Nanobody recognition of a DUF416 family protein

The starting design was a nanobody modelled against a largely helical face of a DUF416 family protein from Chitinophagaceae.

Target sequence: MPLLYATYKEEIKPLVEKLPEEKLLFAAVWTADYLDRQYGIYFNHIGHKEERDVLQNAIAFLWNVVDDAAAINLTEQRRHLKLVRNIDIDNLDFAIPDQCGILKIMEATESALVFVKNKNVNNVVDIGWHPIEVLNSVKDSVIPWYETPPNYEIDDPFFKEELTAQMRLYSFLNSNEPVSSAEKKIFRL

Starting nanobody: QVQLVESGGGLVQAGDSLRVSCAGSGFEYGPDIWGWFRQAPGKEREFVASIKTFGRKNYADSVRGRFTISRDNAESMMYLQMNSLKPEDTAVYYCAASEEYSDASDDPEYYAYWGQGTQVTVSS

Predicted structure:
């Protein structure tokens, strides 16, 4: 059984909602970039490299905003968001883990672009859920739900590596240390 | 300005199928979410279906399995395929959209833009 979003949100939102905007944006882009590193190759496998290029260009723009918030270009933010929202890939089965990964790259990147303008902390909480949703899809594909009891706890060993990485990030972000794209792989490979 | 225009409504018999369409124009970024709502005489407007940018769909329980929402990004269109229609599906069907990020919503307050509606009438 999957980890429940409500359980995740109850544990994570208090850690995220206290962060200043620049650290919230870091967390959002850190996750979108990670999803692309983990799952982005599957765009190529299904013949959609051009769509991946759109997402990678948007992520690069987002890292530039992390590195220099004073140089925010809302015209470029709108351009990237429009291009990302125009991605239309037919025949994806989001129950398949690799294709769920593709969806979550797109959703995380879109939501991070929107955050540049709207500054809504819930965007960051929702982006953090996306890697968990891919892991839920993986768990369902290799551990049939009818063979194992449901596990709704945030301490579930199946999700431990990802949840540990997020908790370490939020602890680091709550420090006085500045952040930049130089730390984009912190706590994740 | 964003404009949404519905089409394809009409009079059909129970058990028939009908497809309604929504044409959008004037979006700054493109919609994050499209939705269909409906309003029968004397009733409140109710959620029918929604579709997020990358194809994630949500349906009201009363239509799940009979209706299919879809979109065409290139043409800025949204569609609702309505199969196995029942007299209780009779309503004005409204297209709605928003450019603001949302966690997929069945609440009309999350939708910034609305069409004028198209009548669907299902006779016994």
């Amino acid at each position: 059984m999957p980890l429940l979003y409500a359980t995740y949100k109850e544990e994570i939102k208090p850690l995220v909602e206290k962060l200043p905007e620049e650290k919230l944006l870091f967390a959002a882009v850190w996750t979108a970039d990670y999803l692309d590193r983990q799952y982005g190759i599957y765009f190529n496998h299904i013949g959609h490299k051009e769509e991946r290029d759109v997402l990678q260009n948007a992520i690069a723009f987002l890292w530039n905003v992390v590195d220099d918030a004073a140089a925010i270009n809302l015209t470029e933010q709108r351009r990237h968001l429009k291009l990302v929202r125009n991605i239309d890939i037919d025949n994806l089965d989001f129950a398949i883990p690799d294709q769920c990964g593709i969806l979550k790259i797109m959703e995380a990147t879109e939501s991070a672009l929107v955050f540049v303008k709207n500054k809504n902390v819930n965007n960051v909480v929702d982006i953090g859920w996306h890697p968990i949703e891919v892991l839920n899809s993986v768990k369902d594909s290799v551990i049939p739900w009818y063979e194992t009891p449901p596990n709704y706890e945030i301490d579930d060993p199946f999700f431990k590596e990802e949840l540990t990485a997020q908790m370490r990030l939020y602890s680091f972000l709550n420090s006085n240390e500045p952040v930049s794209s130089a730390e984009k792989k912190i706590f994740r490979l | 300005q964003v404009q949404l225009v519905e089409s394809g409504g009409g009079l059909v018999q129970a058990g028939d199928s009908l497809r309604v369409s929504c044409a959008g124009s004037g979006f700054e970024y493109g919609p994050d979410i499209w939705g269909w709502f409906r309003q029968a005489p004397g009733k409140e407007r109710e959620f029918v279906a929604s579709i997020k940018t990358f194809g994630r769909k949500n349906y009201a329980d009363s239509v799940r399995g009979r209706f299919t929402i879809s979109r065409d990004n290139a043409e800025s269109m949204m569609y609702l395929q309505m199969n196995s229609l029942k007299p209780e599906d009779t309503a004005v069907y409204y297209c709605a959209a928003s450019e603001e990020y949302s966690d997929a919503s069945d609440d009309p307050e999350y939708y910034a833009y609305w069409g004028q509606g198209t009548q669907v009438t299902v006779s016994s």

Nothing was measured in a laboratory: the structures and the effect of each edit were computed predictions. Residues are numbered sequentially along each chain, not by an antibody scheme.

In the binder's CDR1, Glu28 and Tyr29 lay against target Arg78, while Gly30 and Asp32 engaged target Arg85. In CDR2, Thr53 hydrogen-bonded to target Glu110, Phe54 nestled among target Val84, Leu103, Met106, Glu107 and Glu110, and Arg56 paired with target Glu133. CDR3 contributed less, chiefly through Glu99 and Tyr101. Each mutant was compared with its parent, the best design up to that point.

1. Leucine in place of Tyr29, asparagine in place of Thr53 and serine in place of Glu100 made up the first mutant. Tyr29 had rested on target Arg78 and Leu81, Thr53 had met target Arg85 and Glu110, and Glu100 had grazed target Asn118. Predicted binding was weaker, and the parent stayed. Asn53 preserved the threonine's contacts, but Leu29 exchanged target Arg78 for Lys117, and binder Glu28 and Asp32 lost their salt bridges. A looser CDR1 may have been the cost.

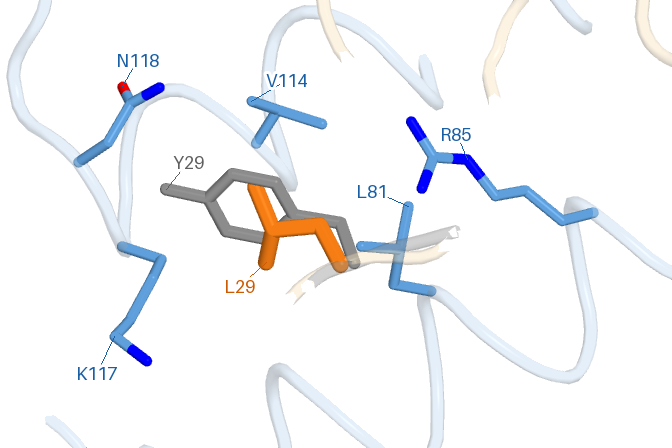
Leucine (orange) in place of Tyr29 (gray, from the parent laid onto the new pose), with target Leu81, Arg85 and Lys117 in blue. The close-ups each come from a single predicted structure, whose polar contacts are dashed; some don't hold up in repeat predictions, and the text doesn't count them.

2. This mutant had tyrosine in place of Asp103, which had sat near the like-charged target Asp126, and glutamate in place of Ala104, which had no lasting contact. The pair was predicted to be neutral and was not kept. Tyr103 lay against target Tyr5 and Trp129 and hydrogen-bonded to Trp129 and Glu133, while binder Glu104 found no partner. The contacts did not explain why these additions brought no gain.

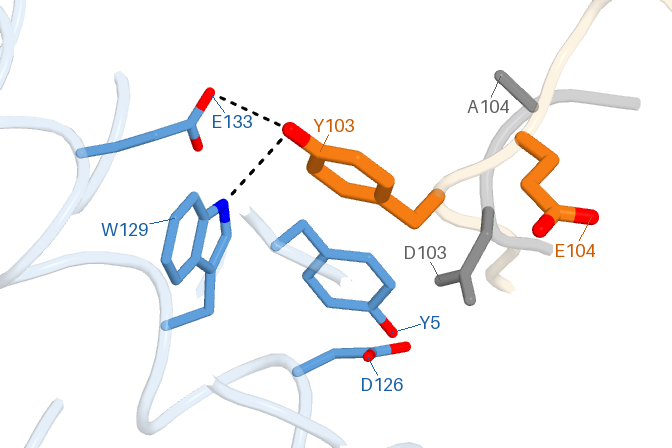
Tyrosine in place of Asp103 and glutamate in place of Ala104, with target Tyr5, Asp126, Trp129 and Glu133.

3. Arginine in place of Tyr29 removed the ring lying on target Arg78 and Leu81, and valine in place of Thr53 removed the hydroxyl bonded to target Glu110. Computed binding went down. The nanobody shifted, Arg29 settled on target Leu81 and Val114, and both CDR1 salt bridges disappeared. Valine's inability to make the threonine's hydrogen bond and the added positive charge near target arginines were both plausible causes.

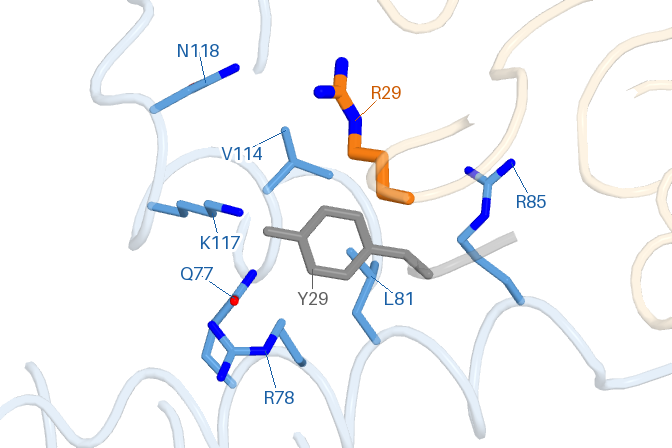
Arginine in place of Tyr29, with target Arg78, Leu81, Arg85 and Val114.

4. Histidine in place of Asp32 was paired with arginine in place of Phe54. The aspartate had formed a salt bridge with target Arg85, and the phenylalanine had covered target Val84, Leu103 and Met106. The edits were expected to reduce affinity greatly. No reliable pose emerged, so new contacts could not be read, although a charged group would probably suit that nonpolar patch poorly.

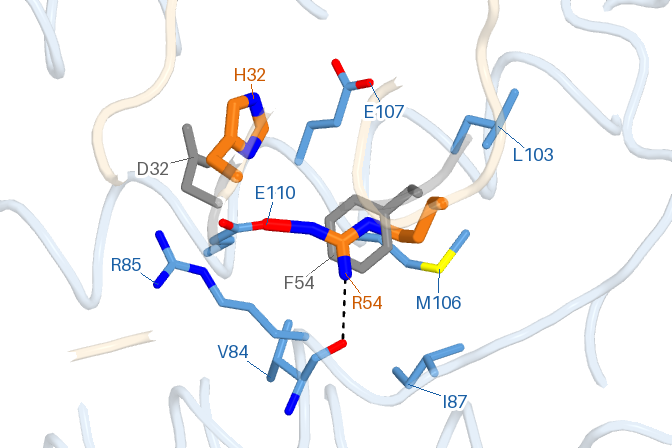
Arginine in place of Phe54 and histidine in place of Asp32, with target Val84, Arg85, Leu103, Met106 and Glu110.

5. Serine in place of Asp32 came with tyrosine in place of Asp103. Asp32 had paired with target Arg85 but lain near target Glu110, and Asp103 had lain near target Asp126. Predicted binding was much stronger, and this mutant became the parent. Ser32 hydrogen-bonded to target Glu110, while Tyr103 fitted against target Tyr5, Asp126, Trp129 and His130 and bonded to target Lys104 and His130. Two likely repulsions had given way to favorable contacts. Since the same tyrosine brought no gain in mutant 2, the serine probably mattered, alone or in concert with it.

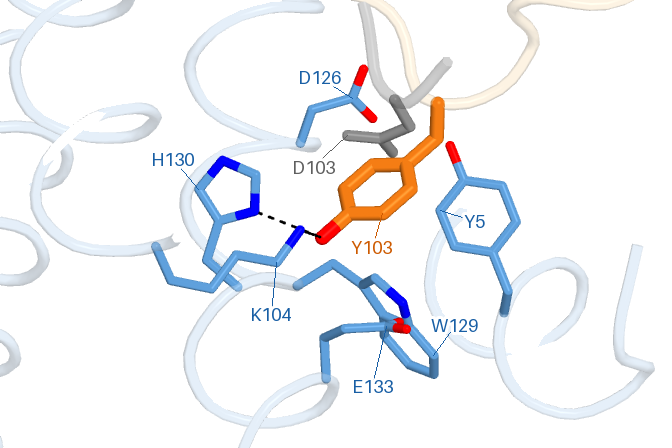
Tyrosine in place of Asp103, with the parent laid onto the new pose, beside target Tyr5, Lys104, Asp126, Trp129 and His130.

6. The edits were leucine in place of Gly30, glutamate in place of Pro108 and lysine in place of Tyr110. Gly30 had made a backbone hydrogen bond to target Arg85, Pro108 had no stable contact, and Tyr110 had brushed target Lys9. Together they were predicted to be strongly deleterious. Leu30 kept the bond and leaned on target Arg85, the other new residues stayed clear, and binder Tyr29 and Ser32 lost hydrogen bonds. Replacing glycine may have strained CDR1.

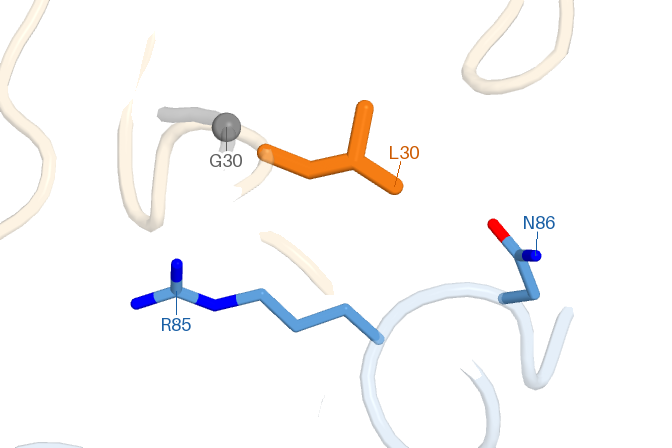
Leucine in place of Gly30, with target Arg85 and Asn86.

7. CDR3 received asparagine in place of Tyr101, glutamate in place of Ala104 and arginine in place of Tyr110. Tyr101 had bonded to target Glu107 and touched Asp126 and His130, Ala104 had been unengaged, and Tyr110 had skimmed target Lys9. Computed binding went up, and all three edits passed into the new parent. Glu104 formed a salt bridge with target Lys9, binder Glu100 settled on target Val114, and Asn101 and Arg110 met the target only lightly. The bridge may have helped, but it depended on context, having been absent in mutant 2.

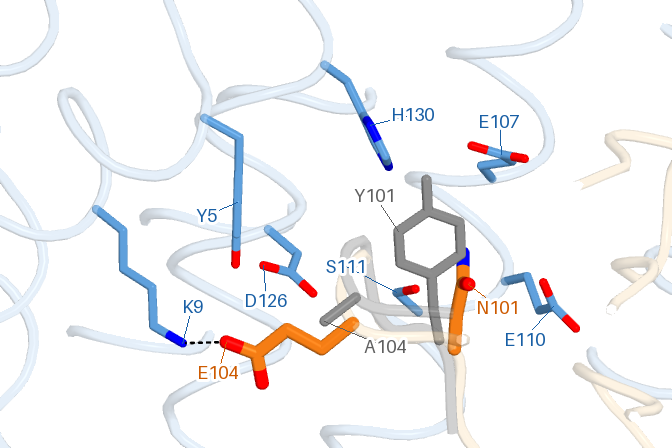
Asparagine in place of Tyr101 and glutamate in place of Ala104, with target Lys9, Glu107, Asp126 and His130.

8. Isoleucine in place of Phe54, tryptophan in place of Arg56 and phenylalanine in place of Tyr103 were combined. Phe54 had occupied the nonpolar patch, Arg56 had met target Phe94 and Glu133, and Tyr103 had bonded to target Lys104, His130 and Glu133. Predicted binding was far weaker. The model gave no dependable pose. Losing a flat ring, a positive charge and a hydroxyl could each have contributed.

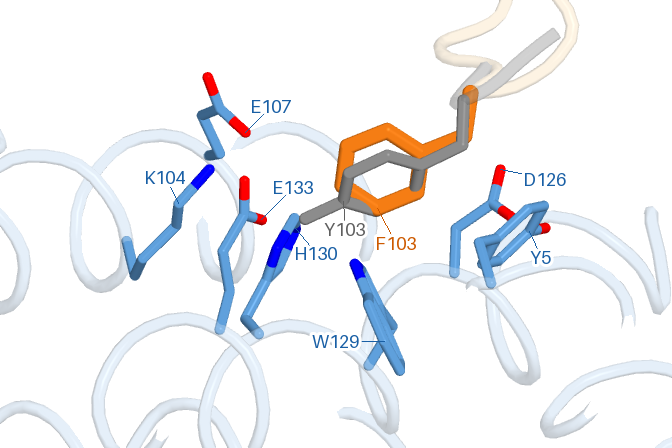
Phenylalanine in place of Tyr103, with target Lys104, Trp129, His130 and Glu133.

9. CDR1 received serine in place of Glu28, which had formed a salt bridge with target Lys117, and asparagine in place of Tyr29, which had rested on target Arg78 and Leu81. Computed binding was essentially unchanged, so the parent stayed. Ser28 hydrogen-bonded to target Lys117, and Asn29 touched target Leu81 and made a backbone bond to Arg85. These substitutes apparently sufficed, suggesting that neither the charge nor the ring was essential.

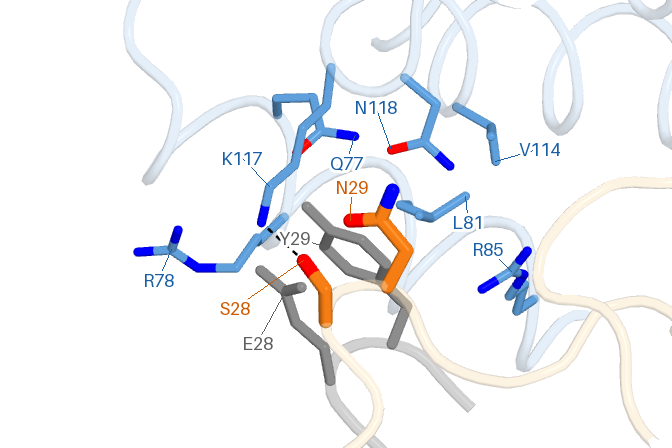
Asparagine in place of Tyr29 and serine in place of Glu28, with target Arg78, Leu81, Arg85 and Lys117.

10. This mutant carried aspartate in place of Ser32, isoleucine in place of Tyr103 and tyrosine in place of Arg110. Ser32 had bonded to target Glu110, Tyr103 had lain against target Trp129 and its neighbors, and Arg110 had grazed target Asn122. The combination was expected to hurt badly. Asp32 scarcely reached target Arg85 or Glu110, the other new residues held no contact, and binder Glu100 lost its hydrogen bonds. Renewed repulsion and a disengaged CDR3 were likely reasons.

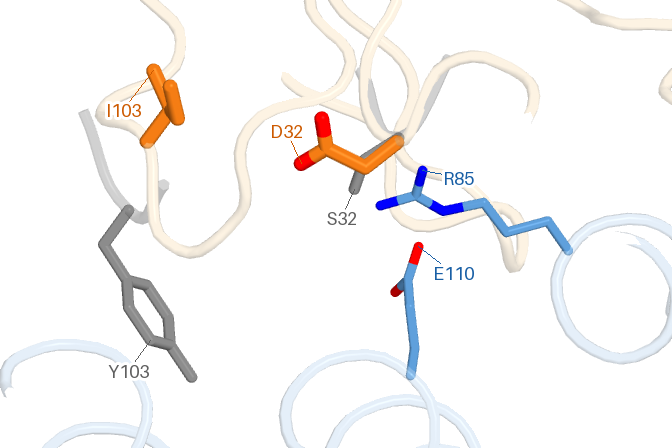
Isoleucine in place of Tyr103 and aspartate in place of Ser32, with the parent laid onto the new pose and target Arg85 and Glu110 drawn.

11. Arginine in place of Ser32, the partner of target Glu110, accompanied aspartate in place of Glu99, whose backbone had bonded to target Arg85. Computed binding fell sharply. Arg32 gained a salt bridge with target Glu110 and bonds to Ser111 and Asn123, but it also approached the positive Arg85, and binder Asp99 lost contact. Repulsion or crowding may have outweighed the new bonds.

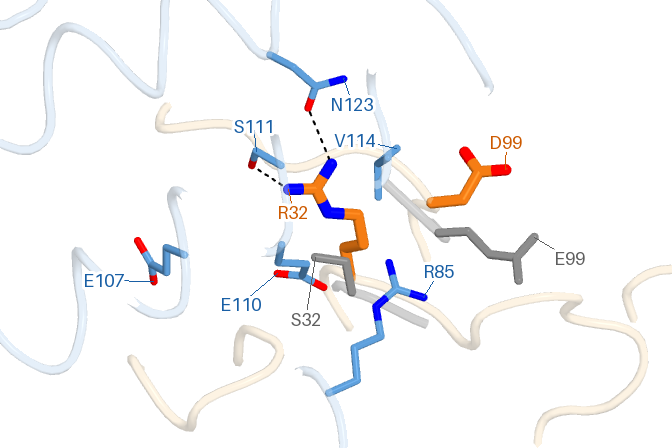
Arginine in place of Ser32 and aspartate in place of Glu99, with target Arg85, Glu110, Ser111 and Asn123.

12. Serine in place of Thr53 and aspartate in place of Glu100 each removed one carbon. Thr53 had lain against target Arg85 and Glu110, bonding to the latter, and Glu100 had touched target Val114 and bonded to Asn118 and Asn120. The pair was predicted to be highly deleterious. Both new residues kept the hydrogen bonds but lost the packing, which suggested that close fit mattered along with the polar groups.

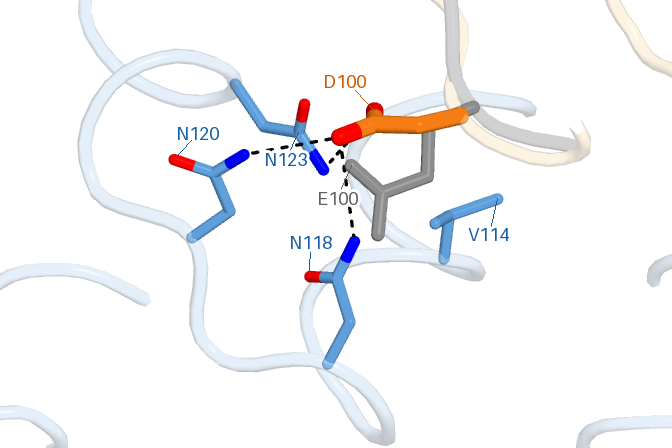
Aspartate in place of Glu100, with target Val114, Asn118 and Asn120.

13. Arginine in place of Gly30, tyrosine in place of Ser32 and tyrosine in place of Glu100 altered residues that had bonded to target Arg85, Glu110, and Asn118 with Asn120, respectively. Predicted binding was much weaker. The nanobody could not be placed with confidence, perhaps because the interface had too little room for three larger side chains.

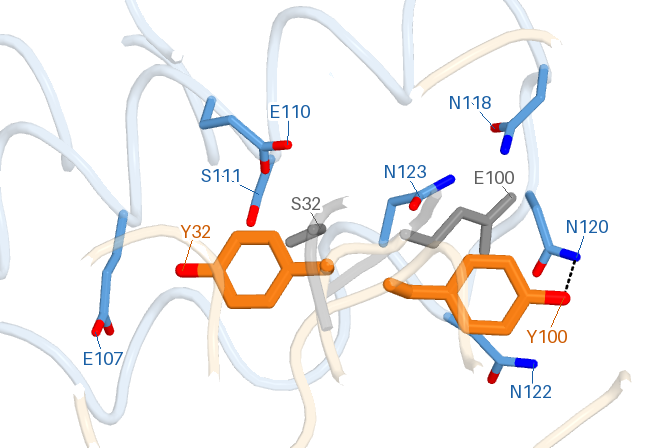
Tyrosines in place of Glu100 and Ser32, with target Glu110, Asn118 and Asn120.

14. Histidine in place of Ser32 was joined by tryptophan in place of Glu104. The serine had bonded to target Glu110, and the glutamate had paired with target Lys9. A large reduction in affinity was expected. His32 kept the bond, but binder Thr53 lost its hold on target Glu110, and Trp104 lay on target Tyr5 with no salt bridge. The histidine may have crowded out the threonine, and the missing ion pair may have added to the loss.

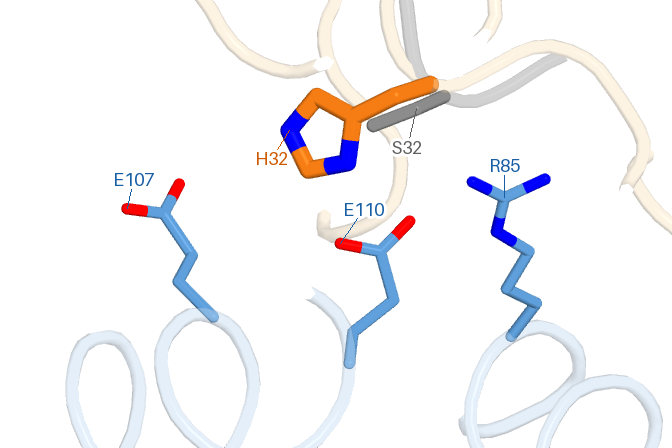
Histidine in place of Ser32, with target Arg85, Glu107 and Glu110.

15. CDR3 took aspartate in place of Glu100, arginine in place of Asn101 and lysine in place of Tyr103. Glu100 had engaged target Val114, Asn118 and Asn120, Asn101 had made only glancing contacts, and Tyr103 had adjoined target Tyr5, Trp129 and His130. Computed binding dropped steeply. With no trustworthy pose the cause remained open, but adding positive charge near the target's acids was evidently no guarantee of a fit.

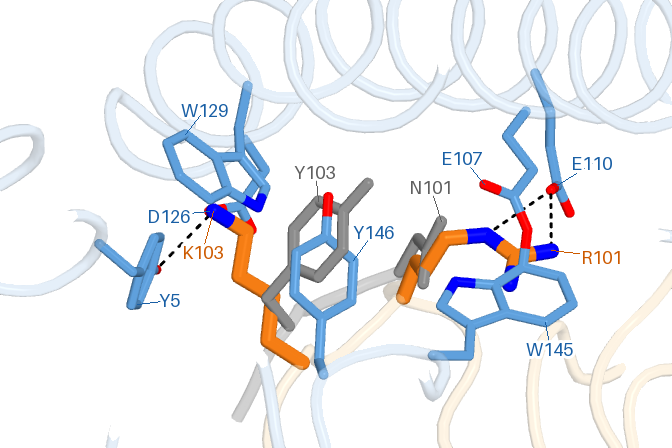
Lysine in place of Tyr103 and arginine in place of Asn101, with target Tyr5, Glu107, Asp126 and Trp129.

16. Phenylalanine in place of Tyr29 came with serine in place of Tyr103. Tyr29 had rested on target Arg78 and Leu81, and Tyr103 had made packing contacts and hydrogen bonds around target His130. The predicted effect was neutral, and the parent was retained. Phe29 kept its packing and added target Lys117 and a backbone bond to Arg85, while Ser103 touched target Tyr5 and bonded to Asp126. Either a small hydroxyl residue served adequately at binder position 103, or gains in CDR1 offset a loss there.

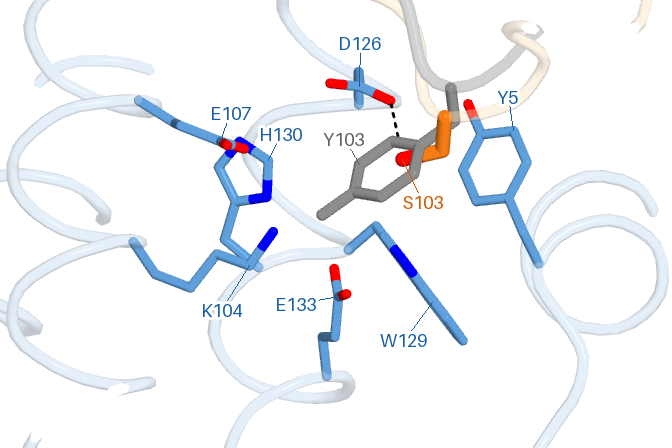
Serine in place of Tyr103, with target Tyr5, Asp126, Trp129 and His130.

The best design was mutant 7, whose predicted binding was far stronger than that of the start and whose interface was modelled with confidence. It carried serine in place of Asp32, asparagine in place of Tyr101, tyrosine in place of Asp103, glutamate in place of Ala104 and arginine in place of Tyr110.

Final nanobody: QVQLVESGGGLVQAGDSLRVSCAGSGFEYGPSIWGWFRQAPGKEREFVASIKTFGRKNYADSVRGRFTISRDNAESMMYLQMNSLKPEDTAVYYCAASEENSYESDDPERYAYWGQGTQVTVSS

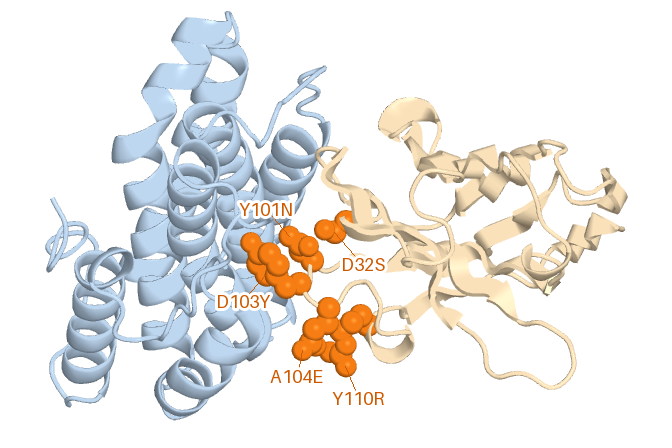
The final complex, with the target pale blue, the binder pale orange and the side chains that differ from the start as orange spheres.

The predictions favored a small, uncharged hydrogen-bond donor at binder position 32, near the oppositely charged target Arg85 and Glu110. Around it they favored keeping binder Gly30, Thr53 and Glu99, with Phe54 on the nonpolar patch and Arg56 opposite target Glu133. In CDR3 they favored a glutamate at 100, long enough to lie on target Val114, and another at 104, facing target Lys9. Binder position 103 was best served by a hydroxyl-bearing residue, with tyrosine making the broadest contacts and serine tolerated alongside Phe29. Binder positions 28 and 29 allowed some variety, and 101 did not need a ring.

The predictions argued against charge or bulk at binder position 32, large residues at 30, replacing Thr53 or Phe54, and shortening Glu99 or Glu100. Because every mutant carried more than one edit, these preferences were inferred from combinations and were not established for any single position.